Substitutions in a nanobody designed against a GntR family transcriptional regulator

The surface that this nanobody covers on its target, a GntR family transcriptional regulator, centers on a long loop between two helices. The helices offer both nonpolar and charged side chains, while the amino terminus and a short stretch of strand lie at the edges of the site. All structures and outcomes described here come from computation, not from measurement.

Target sequence: MLKPDWRDDTPIYRQLQDKIKAAILEGSLQEGEPLPSVRTVAVELGINPLTASKAYQELVAEGLVERQRGLGMFVKEGARHRLLEEERTHFLRVEWPGVLARIRLLGLDPRALLAALPDDGKDKSSDKEDRPSEKEQDG

Starting nanobody sequence: QWQLVESGGGLVQAGGSLRLSCTASGFTVSNNIMGWYRQTAGNEREWVAFIFSGGRIDYADSVKGRFTISRDNAKNTVYLQMNSLKPEDTAVYYCAATDLRRFMKSWGQGTPVTVSS

This is the structural model for those sequences.
Amino acid sequence: MLKPDWRDDTPIYRQLQDKIKAAILEGSLQEGEPLPSVRTVAVELGINPLTASKAYQELVAEGLVERQRGLGMFVKEGARHRLLEEERTHFLRVEWPGVLARIRLLGLDPRALLAALPDDGKDKSSDKEDRPSEKEQDG
Amino acid sequence: QWQLVESGGGLVQAGGSLRLSCTASGFTVSNNIMGWYRQTAGNEREWVAFIFSGGRIDYADSVKGRFTISRDNAKNTVYLQMNSLKPEDTAVYYCAATDLRRFMKSWGQGTPVTVSS
């Protein structure tokens, strides 16, 4: 088993926790899906079992996984929604202000940057093509 | 790189049996979490059975006692033996491999299973 490249600036249990969170968020681990045991994770990743246990304990405390007695650990129902909400909040509160400050420092106009985004083919609701009045009338 | 090819799907009457196969290339099934999922139209894929690298097996409640997952390491192949099939087992069945080092899944193209009454 090849070991992952662990970063030195963050505890391994936190890095494992973050990997599992990312997997839940992107759908690689589905809600209700069983997780490998602490022992399996420790062996597969070449880490101390106490480290793997710590990561799982933190995930349980966050309401993202649950222990089902006699069956092991599972991804909890609602975990992806909870993570998505946390990611949105973190982005808006922590990351976006820094990005915005840099945009302004560089003399860029945020509205011009948004206007330059490629059209992804989504209908922009050009209501004017055959729009009847605001009142419901014959189509 | 990682490829999974399912086979063995088809039409079967309720109460019948079917054996699905998933042959892997680019990685070793014994070193990874292998699983079966199924999907009906308009719904998300749902997990059915897992076999972990150490041999632990888990089944979804809806298939316990009827389905058996196994692997043949020499053939780099995972199987799903489906017995006592019910119409609600009708779905496209997907094989998946989970790489714990990246927490990424690789998927096969799926094999359709239809259970008629």
């Amino acid at each position: 088993m090849l070991k992952p490249d662990w970063r030195d600036d963050t505890p391994i249990y936190r890095q494992l926790q973050d990997k599992i969170k990312a997997a839940i968020l992107e759908g690689s681990l589905q809600e209700g899906e069983p997780l490998p045991s602490v022992r399996t994770v420790a062996v597969e990743l070449g880490i101390n079992p106490l480290t793997a246990s710590k990561a799982y304990q933190e995930l349980v405390a966050e309401g993202l996984v649950e222990r089902q007695r006699g069956l092991g650990m599972f991804v909890k129902e609602g975990a992806r929604h909870r993570l998505l909400e946390e990611e949105r909040t973190h982005f808006l509160r922590v990351e976006w202000p820094g990005v915005l400050a840099r945009i302004r420092l560089l003399g860029l106009d945020p509205r011009a940057l948004l206007a330059a985004l490629p059209d992804d083919g989504k209908d922009k609701s050009s209501d004017k093509e055959d729009r009847p009045s605001e009142k419901e009338q014959d189509g | 790189q990682w490829q999974l090819v399912e086979s063995g799907g088809g039409l079967v009457q309720a109460g019948g049996s079917l054996r699905l196969s998933c042959t892997a290339s680019g990685f070793t099934v014994s070193n990874n979490i292998m699983g079966w999922y199924r999907q009906t139209a308009g719904n998300e894929r749902e997990w059915v059975a897992f076999i972990f690298s150490g041999g632990r097996i888990d089944y979804a409640d809806s298939v316990k006692g009827r389905f058996t997952i196994s692997r043949d390491n020499a053939k780099n192949t995972v199987y799903l033996q489906m017995n006592s099939l019910k119409p609600e087992d009708t779905a496209v069945y997907y094989c998946a491999a989970t790489d714990l080092r990246r927490f990424m899944k690789s998927w096969g193209q799926g094999t359709p299973v239809t259970v008629s009454s």

Numbering runs sequentially along each chain and follows no antibody scheme. Target residues are always identified as such, and all others belong to the nanobody. In the starting model, framework residues Y37, R45 and W47 join F50 and F52 of CDR2, the second binding loop, along target residues Q30 to P36, while CDR3 reaches the helices. Each variant is compared with the parent sequence, meaning the best design up to that point.

The variant R56I/K105Y comes out far behind in the prediction. In the parent sequence, R56 of CDR2 hydrogen bonds to the backbone of target L35 and L71. K105 of CDR3 bonds to the backbone of target S28 and forms a salt bridge with target E33. The variant cannot be placed reliably on the target, so its contacts are unknown. Losing these polar anchors is a plausible cause, though either substitution could be responsible.

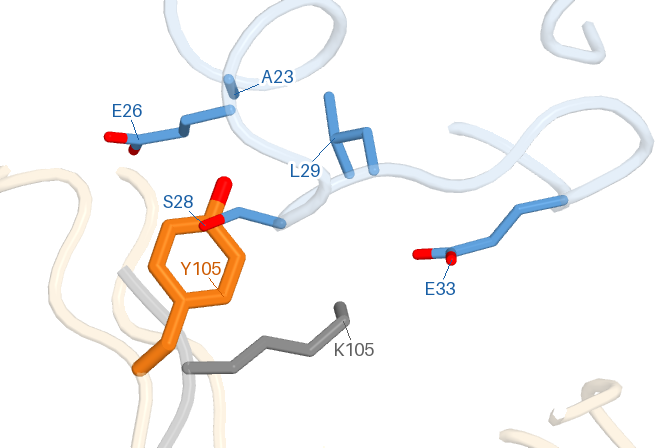
K105Y is overlaid on the parent's pose near target S28, L29 and E33, with the old side chain gray, the new one orange and target residues blue. Each close-up shows one of several predicted models, with close polar atoms joined by dashes; the discussion ignores those that don't recur across predictions.

I33L/D58W is predicted to make little difference, and the parent sequence stays. In CDR1, L33 keeps the isoleucine's contact with target P36 and adds target P34. In CDR2, W58 gives up the aspartate's contact with target P34 to lie against target L71 and F74. Other contacts form elsewhere, but W47 and F52 lose some of their packing on the central loop, so gains and losses may cancel.

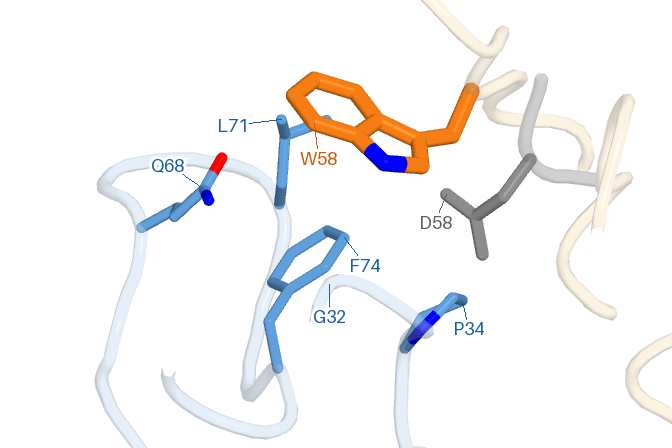
D58W is shown with target P34, L71 and F74.

N31H/D58Y is expected to help, and it becomes the parent sequence. H31 in CDR1 only grazes target E44, as the asparagine does. Y58 retains the contact with target P34, extends to target F74 and hydrogen bonds to the backbone of target L71, while R56 gains a bond to the backbone of target G70. An aromatic ring should suit this nonpolar patch better than a carboxylate, which makes D58Y the likelier contributor, although the pair does not isolate it.

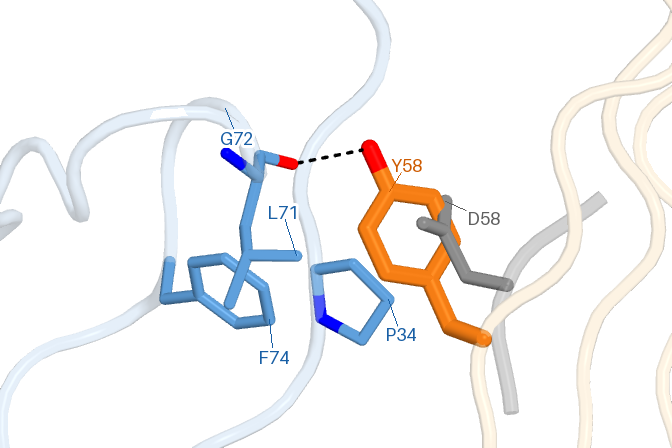
D58Y is shown beside target P34, L71, G72 and F74.

I33M/K105S is predicted to destabilize the complex severely. In the parent sequence, I33 rests on target P36 and K105 links target S28 and E33. No dependable arrangement emerges for the variant. Serine has neither the reach nor the charge of lysine, which points again toward position 105 without clearing the methionine.

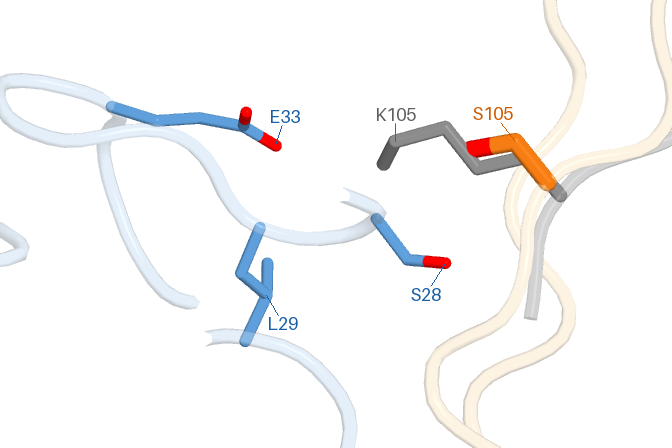
K105S is shown with target S28, L29 and E33.

With Y58F/F103S, the prediction falls far behind. Phenylalanine at 58 keeps the ring but lacks the hydroxyl for bonding to target L71. Serine at 103 removes a CDR3 ring that nestles against target L16, I20 and P36. The variant's position on the target is uncertain, but leaving that hydrophobic patch to a small polar residue seems the more costly change.

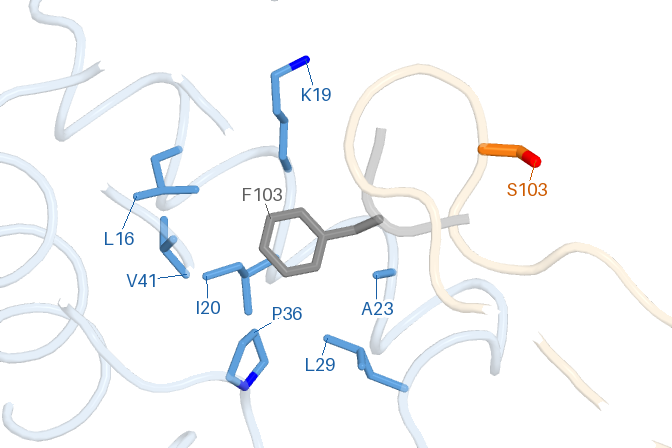
F103S is overlaid on the parent's pose among target L16, I20, L29 and P36.

R56N/K105D is expected to hurt greatly. Asparagine is probably too short to reproduce the arginine's bonds to the backbone of target G70 and L71. Aspartate puts a negative charge where lysine pairs with target E33, so attraction could turn into repulsion. Both points are chemical inferences, since the variant has no trustworthy modelled complex.

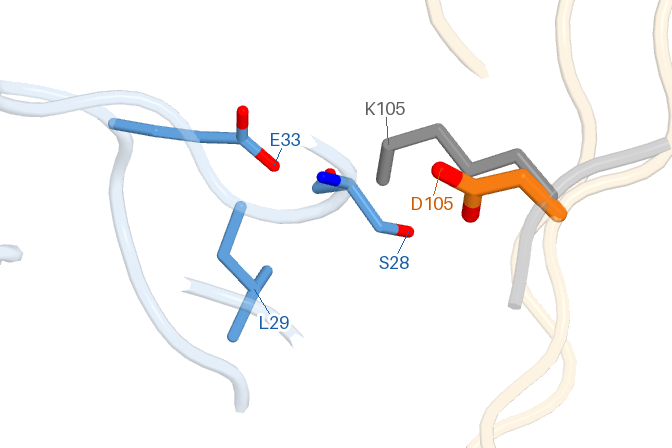
K105D is overlaid on the parent's pose beside target S28, L29 and E33.

The pair F103V/K105L also comes out far behind in the prediction. Its placement is unresolved, leaving only the old contacts as a guide. Valine offers less surface than phenylalanine to target L16 and I20, and a leucine side chain can neither bond to target S28 nor pair with target E33. Nonpolar character alone appears insufficient for this part of CDR3.

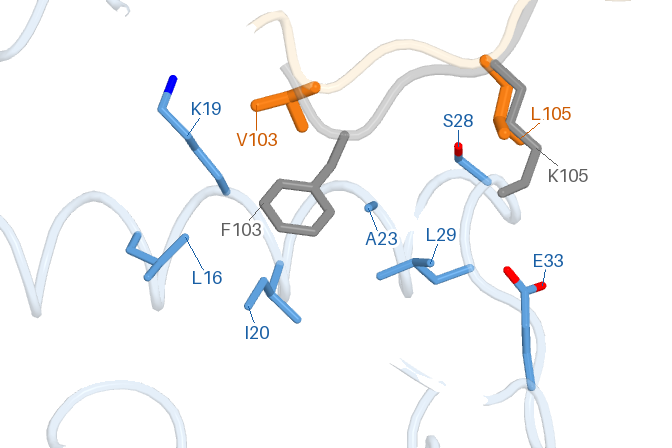
F103V and K105L are overlaid on the parent's pose near target L16, I20, S28 and E33.

R101Y/K105R is predicted to be strongly destabilizing. In the parent sequence, R101 of CDR3 lies against target L2, but the variant yields no reliable contacts to compare. Arginine preserves the positive charge at 105, so either the size and bonding geometry of lysine matter, or tyrosine is poorly tolerated at 101, or both.

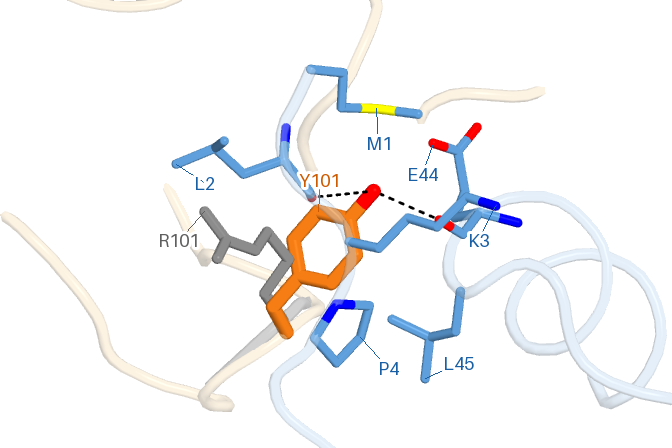
R101Y is shown with target M1 to P4, E44 and L45.

R56N/F103L comes out behind in the prediction. N56 makes no lasting contact in place of the arginine's bonds to target G70 and L71. L103 touches target K19 instead of target L16, I20 and P36. Leucine apparently fails to fill the space that the ring occupies, although the loss at 56 may share the blame.

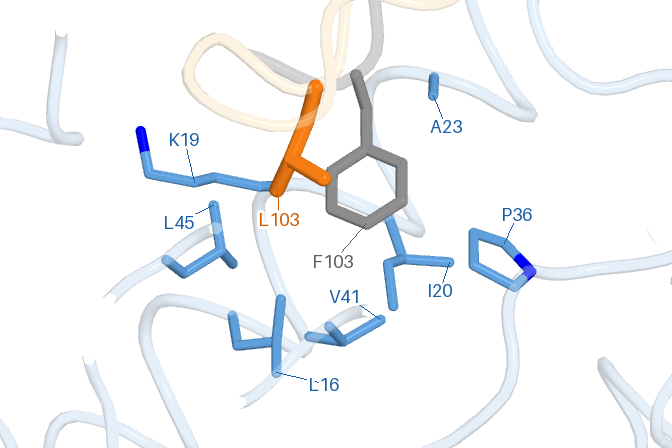
F103L is shown among target L16, K19, I20 and P36.

I33P/G54N comes out far ahead in the prediction, and both substitutions join N31H/D58Y in the parent sequence. The direct contacts do little to explain this: P33 loses the isoleucine's packing on target P36, and N54 in CDR2 merely brushes target S37 and T40, where glycine has no persistent contact. Nearby, however, H31 and S53 both gain hydrogen bonds to target E44. Introducing proline and removing glycine each restrict the backbone, so the substitutions may hold CDR1 and CDR2 in shapes that present these donors to the carboxylate.

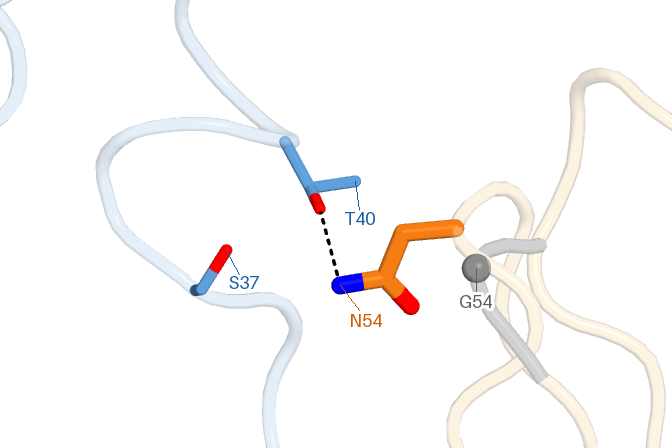
G54N is shown next to target S37 and T40.

F50I/L100F is expected to hurt. I50 meets target E33 and P34, as the phenylalanine does. In CDR3, F100 adds target P36 and T40 to the leucine's contact with target E44, but H31 loses both its bond and its packing with that glutamate. The extra nonpolar contact may come at the price of a more valuable polar one.

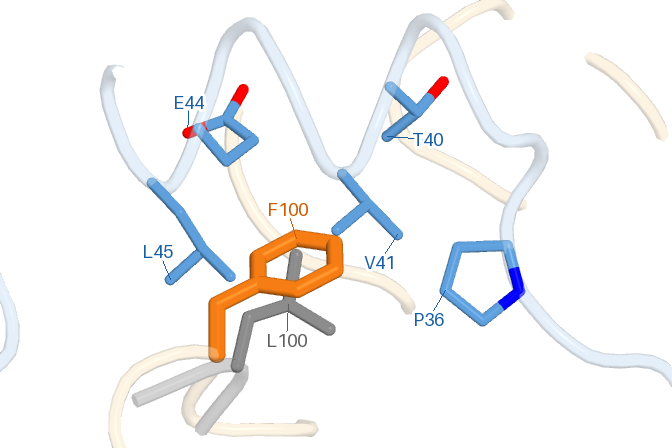
L100F is shown with target P36, T40 and E44.

R56Q/R102T is predicted to stabilize the complex, and both substitutions are carried forward. Q56 gives up the bonds to the backbone of target G70 and L71 and only skims the latter. T102 in CDR3, like the arginine it replaces, hardly reaches target K19 and A23. The contacts do not account for the gain, though removing a positive charge near target K19 might ease repulsion. The bonds made by R56 are evidently dispensable in this setting.

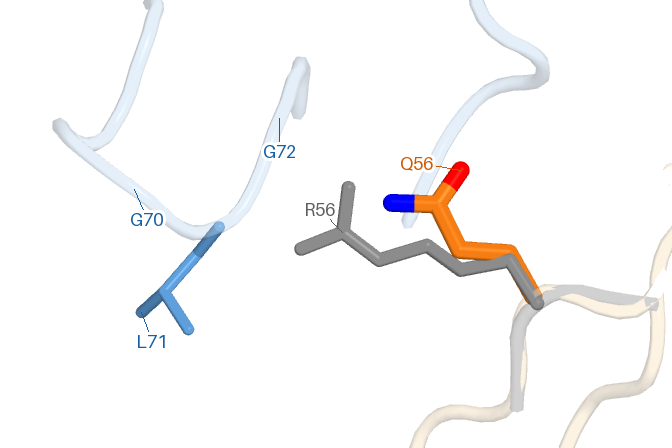
R56Q is shown beside target G70, L71 and G72.

L100R/R101G is expected to hurt badly. R100 remains against target E44 and reaches target M1. R101 in the parent sequence lies along target L2, K3 and P4 and bonds through its backbone to target K19, whereas glycine retains only glancing contacts. H31 also parts from target E44. Moving the arginine one position along does not seem to replace its packing against the amino terminus.

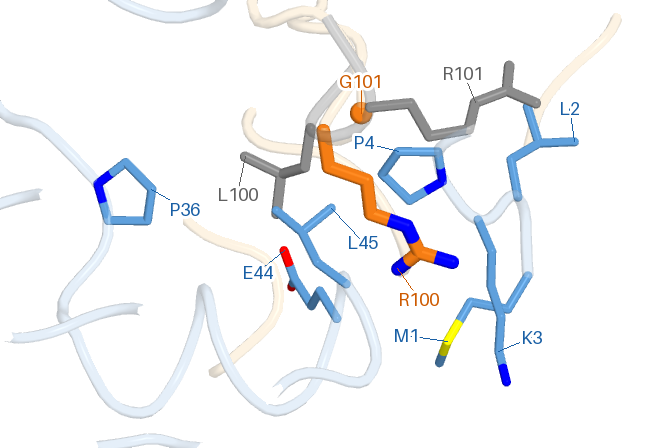
L100R and R101G are shown with target M1 to P4 and E44.

For F52W/L100M, the prediction is a less stable complex. W52 covers target P34, L35 and P36, just as phenylalanine does, while M100 spreads from target E44 onto target P36 and V41. Once more H31 loses its hold on target E44. Phenylalanine, arginine and methionine at 100 all accompany this loss, suggesting that longer or bulkier side chains crowd the site, although each comes with another substitution.

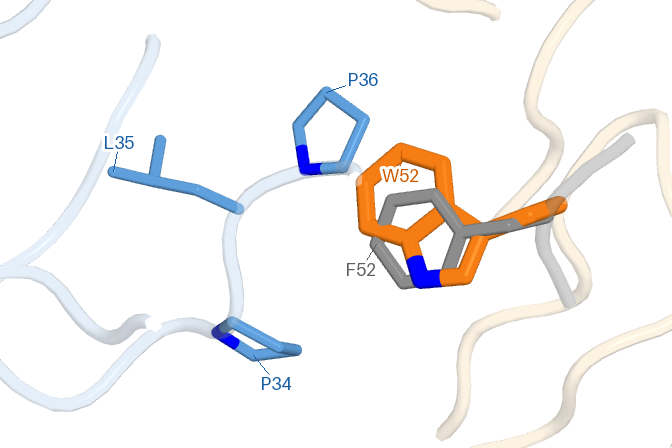
F52W is shown against target P34, L35 and P36.

N32V/T102Q comes out behind in the prediction. V32 in CDR1 loses the asparagine's faint contact with target M1. Q102 hydrogen bonds to target K19, which threonine scarcely reaches, yet H31 again separates from target E44. A change next to H31 may shift the loop and cost more than the new bond returns.

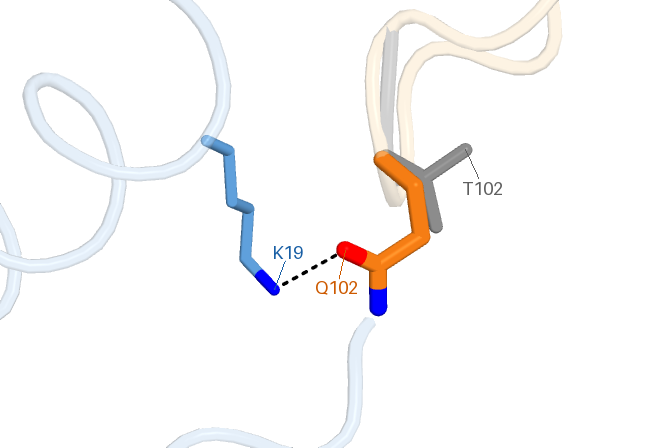
T102Q is shown with target K19.

N54T/Y58V comes out about level in the prediction and is not adopted. N54, which hydrogen bonds to target T40 in the current parent sequence, gives way to a threonine that rests against the same residue. V58 keeps the tyrosine's packing with target P34 and F74 but lacks its bond to target L71. Unless the two substitutions offset each other, nonpolar contact seems to matter more at 58 than the hydroxyl does.

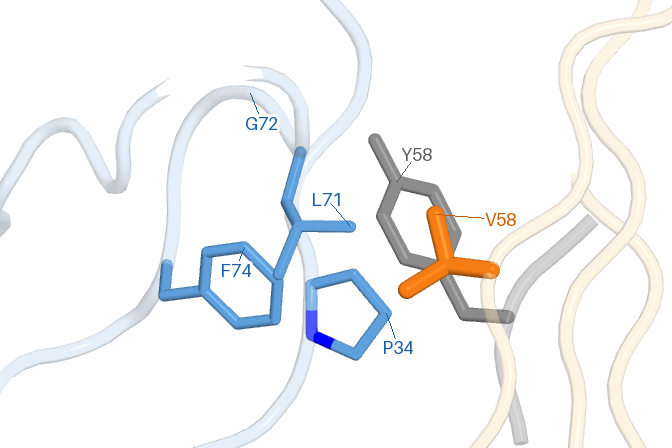
Y58V is shown with target P34, L71 and F74.

The best design overall carries N31H/I33P/G54N/R56Q/D58Y/R102T. It comes out far ahead of the starting nanobody in the prediction, and its interface is modelled with confidence.

Final nanobody sequence: QWQLVESGGGLVQAGGSLRLSCTASGFTVSHNPMGWYRQTAGNEREWVAFIFSNGQIYYADSVKGRFTISRDNAKNTVYLQMNSLKPEDTAVYYCAATDLRTFMKSWGQGTPVTVSS

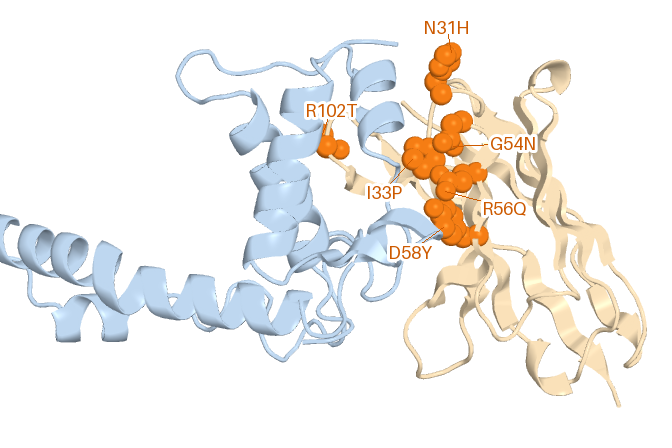
The whole final complex is shown with the target pale blue, the nanobody pale orange and the side chains that differ from the start as orange spheres.

The predictions favor a binder that covers the target's central loop with aromatic side chains, here Y37, W47, F50 and F52, and places an uncharged residue such as tyrosine or valine at 58 against target P34 and F74. In CDR3 they favor phenylalanine at 103 against target L16 and I20, lysine at 105 between target S28 and E33, and a long arginine at 101 along the target's amino terminus, with M104 resting on target A22, A23 and E26. They also favor hydrogen bonds from H31 and S53 to target E44, which appear once P33 and N54 are present. Neutral residues serve well at 56 and 102 in the combination Q56 and T102.

Because every variant pairs two substitutions, these preferences are inferred from patterns. Those patterns argue against replacing K105, even with arginine, against shrinking F103 or removing the side chain of R101, and against enlarging L100. Added contacts are not expected to pay when they come with the loss of the bond between H31 and target E44.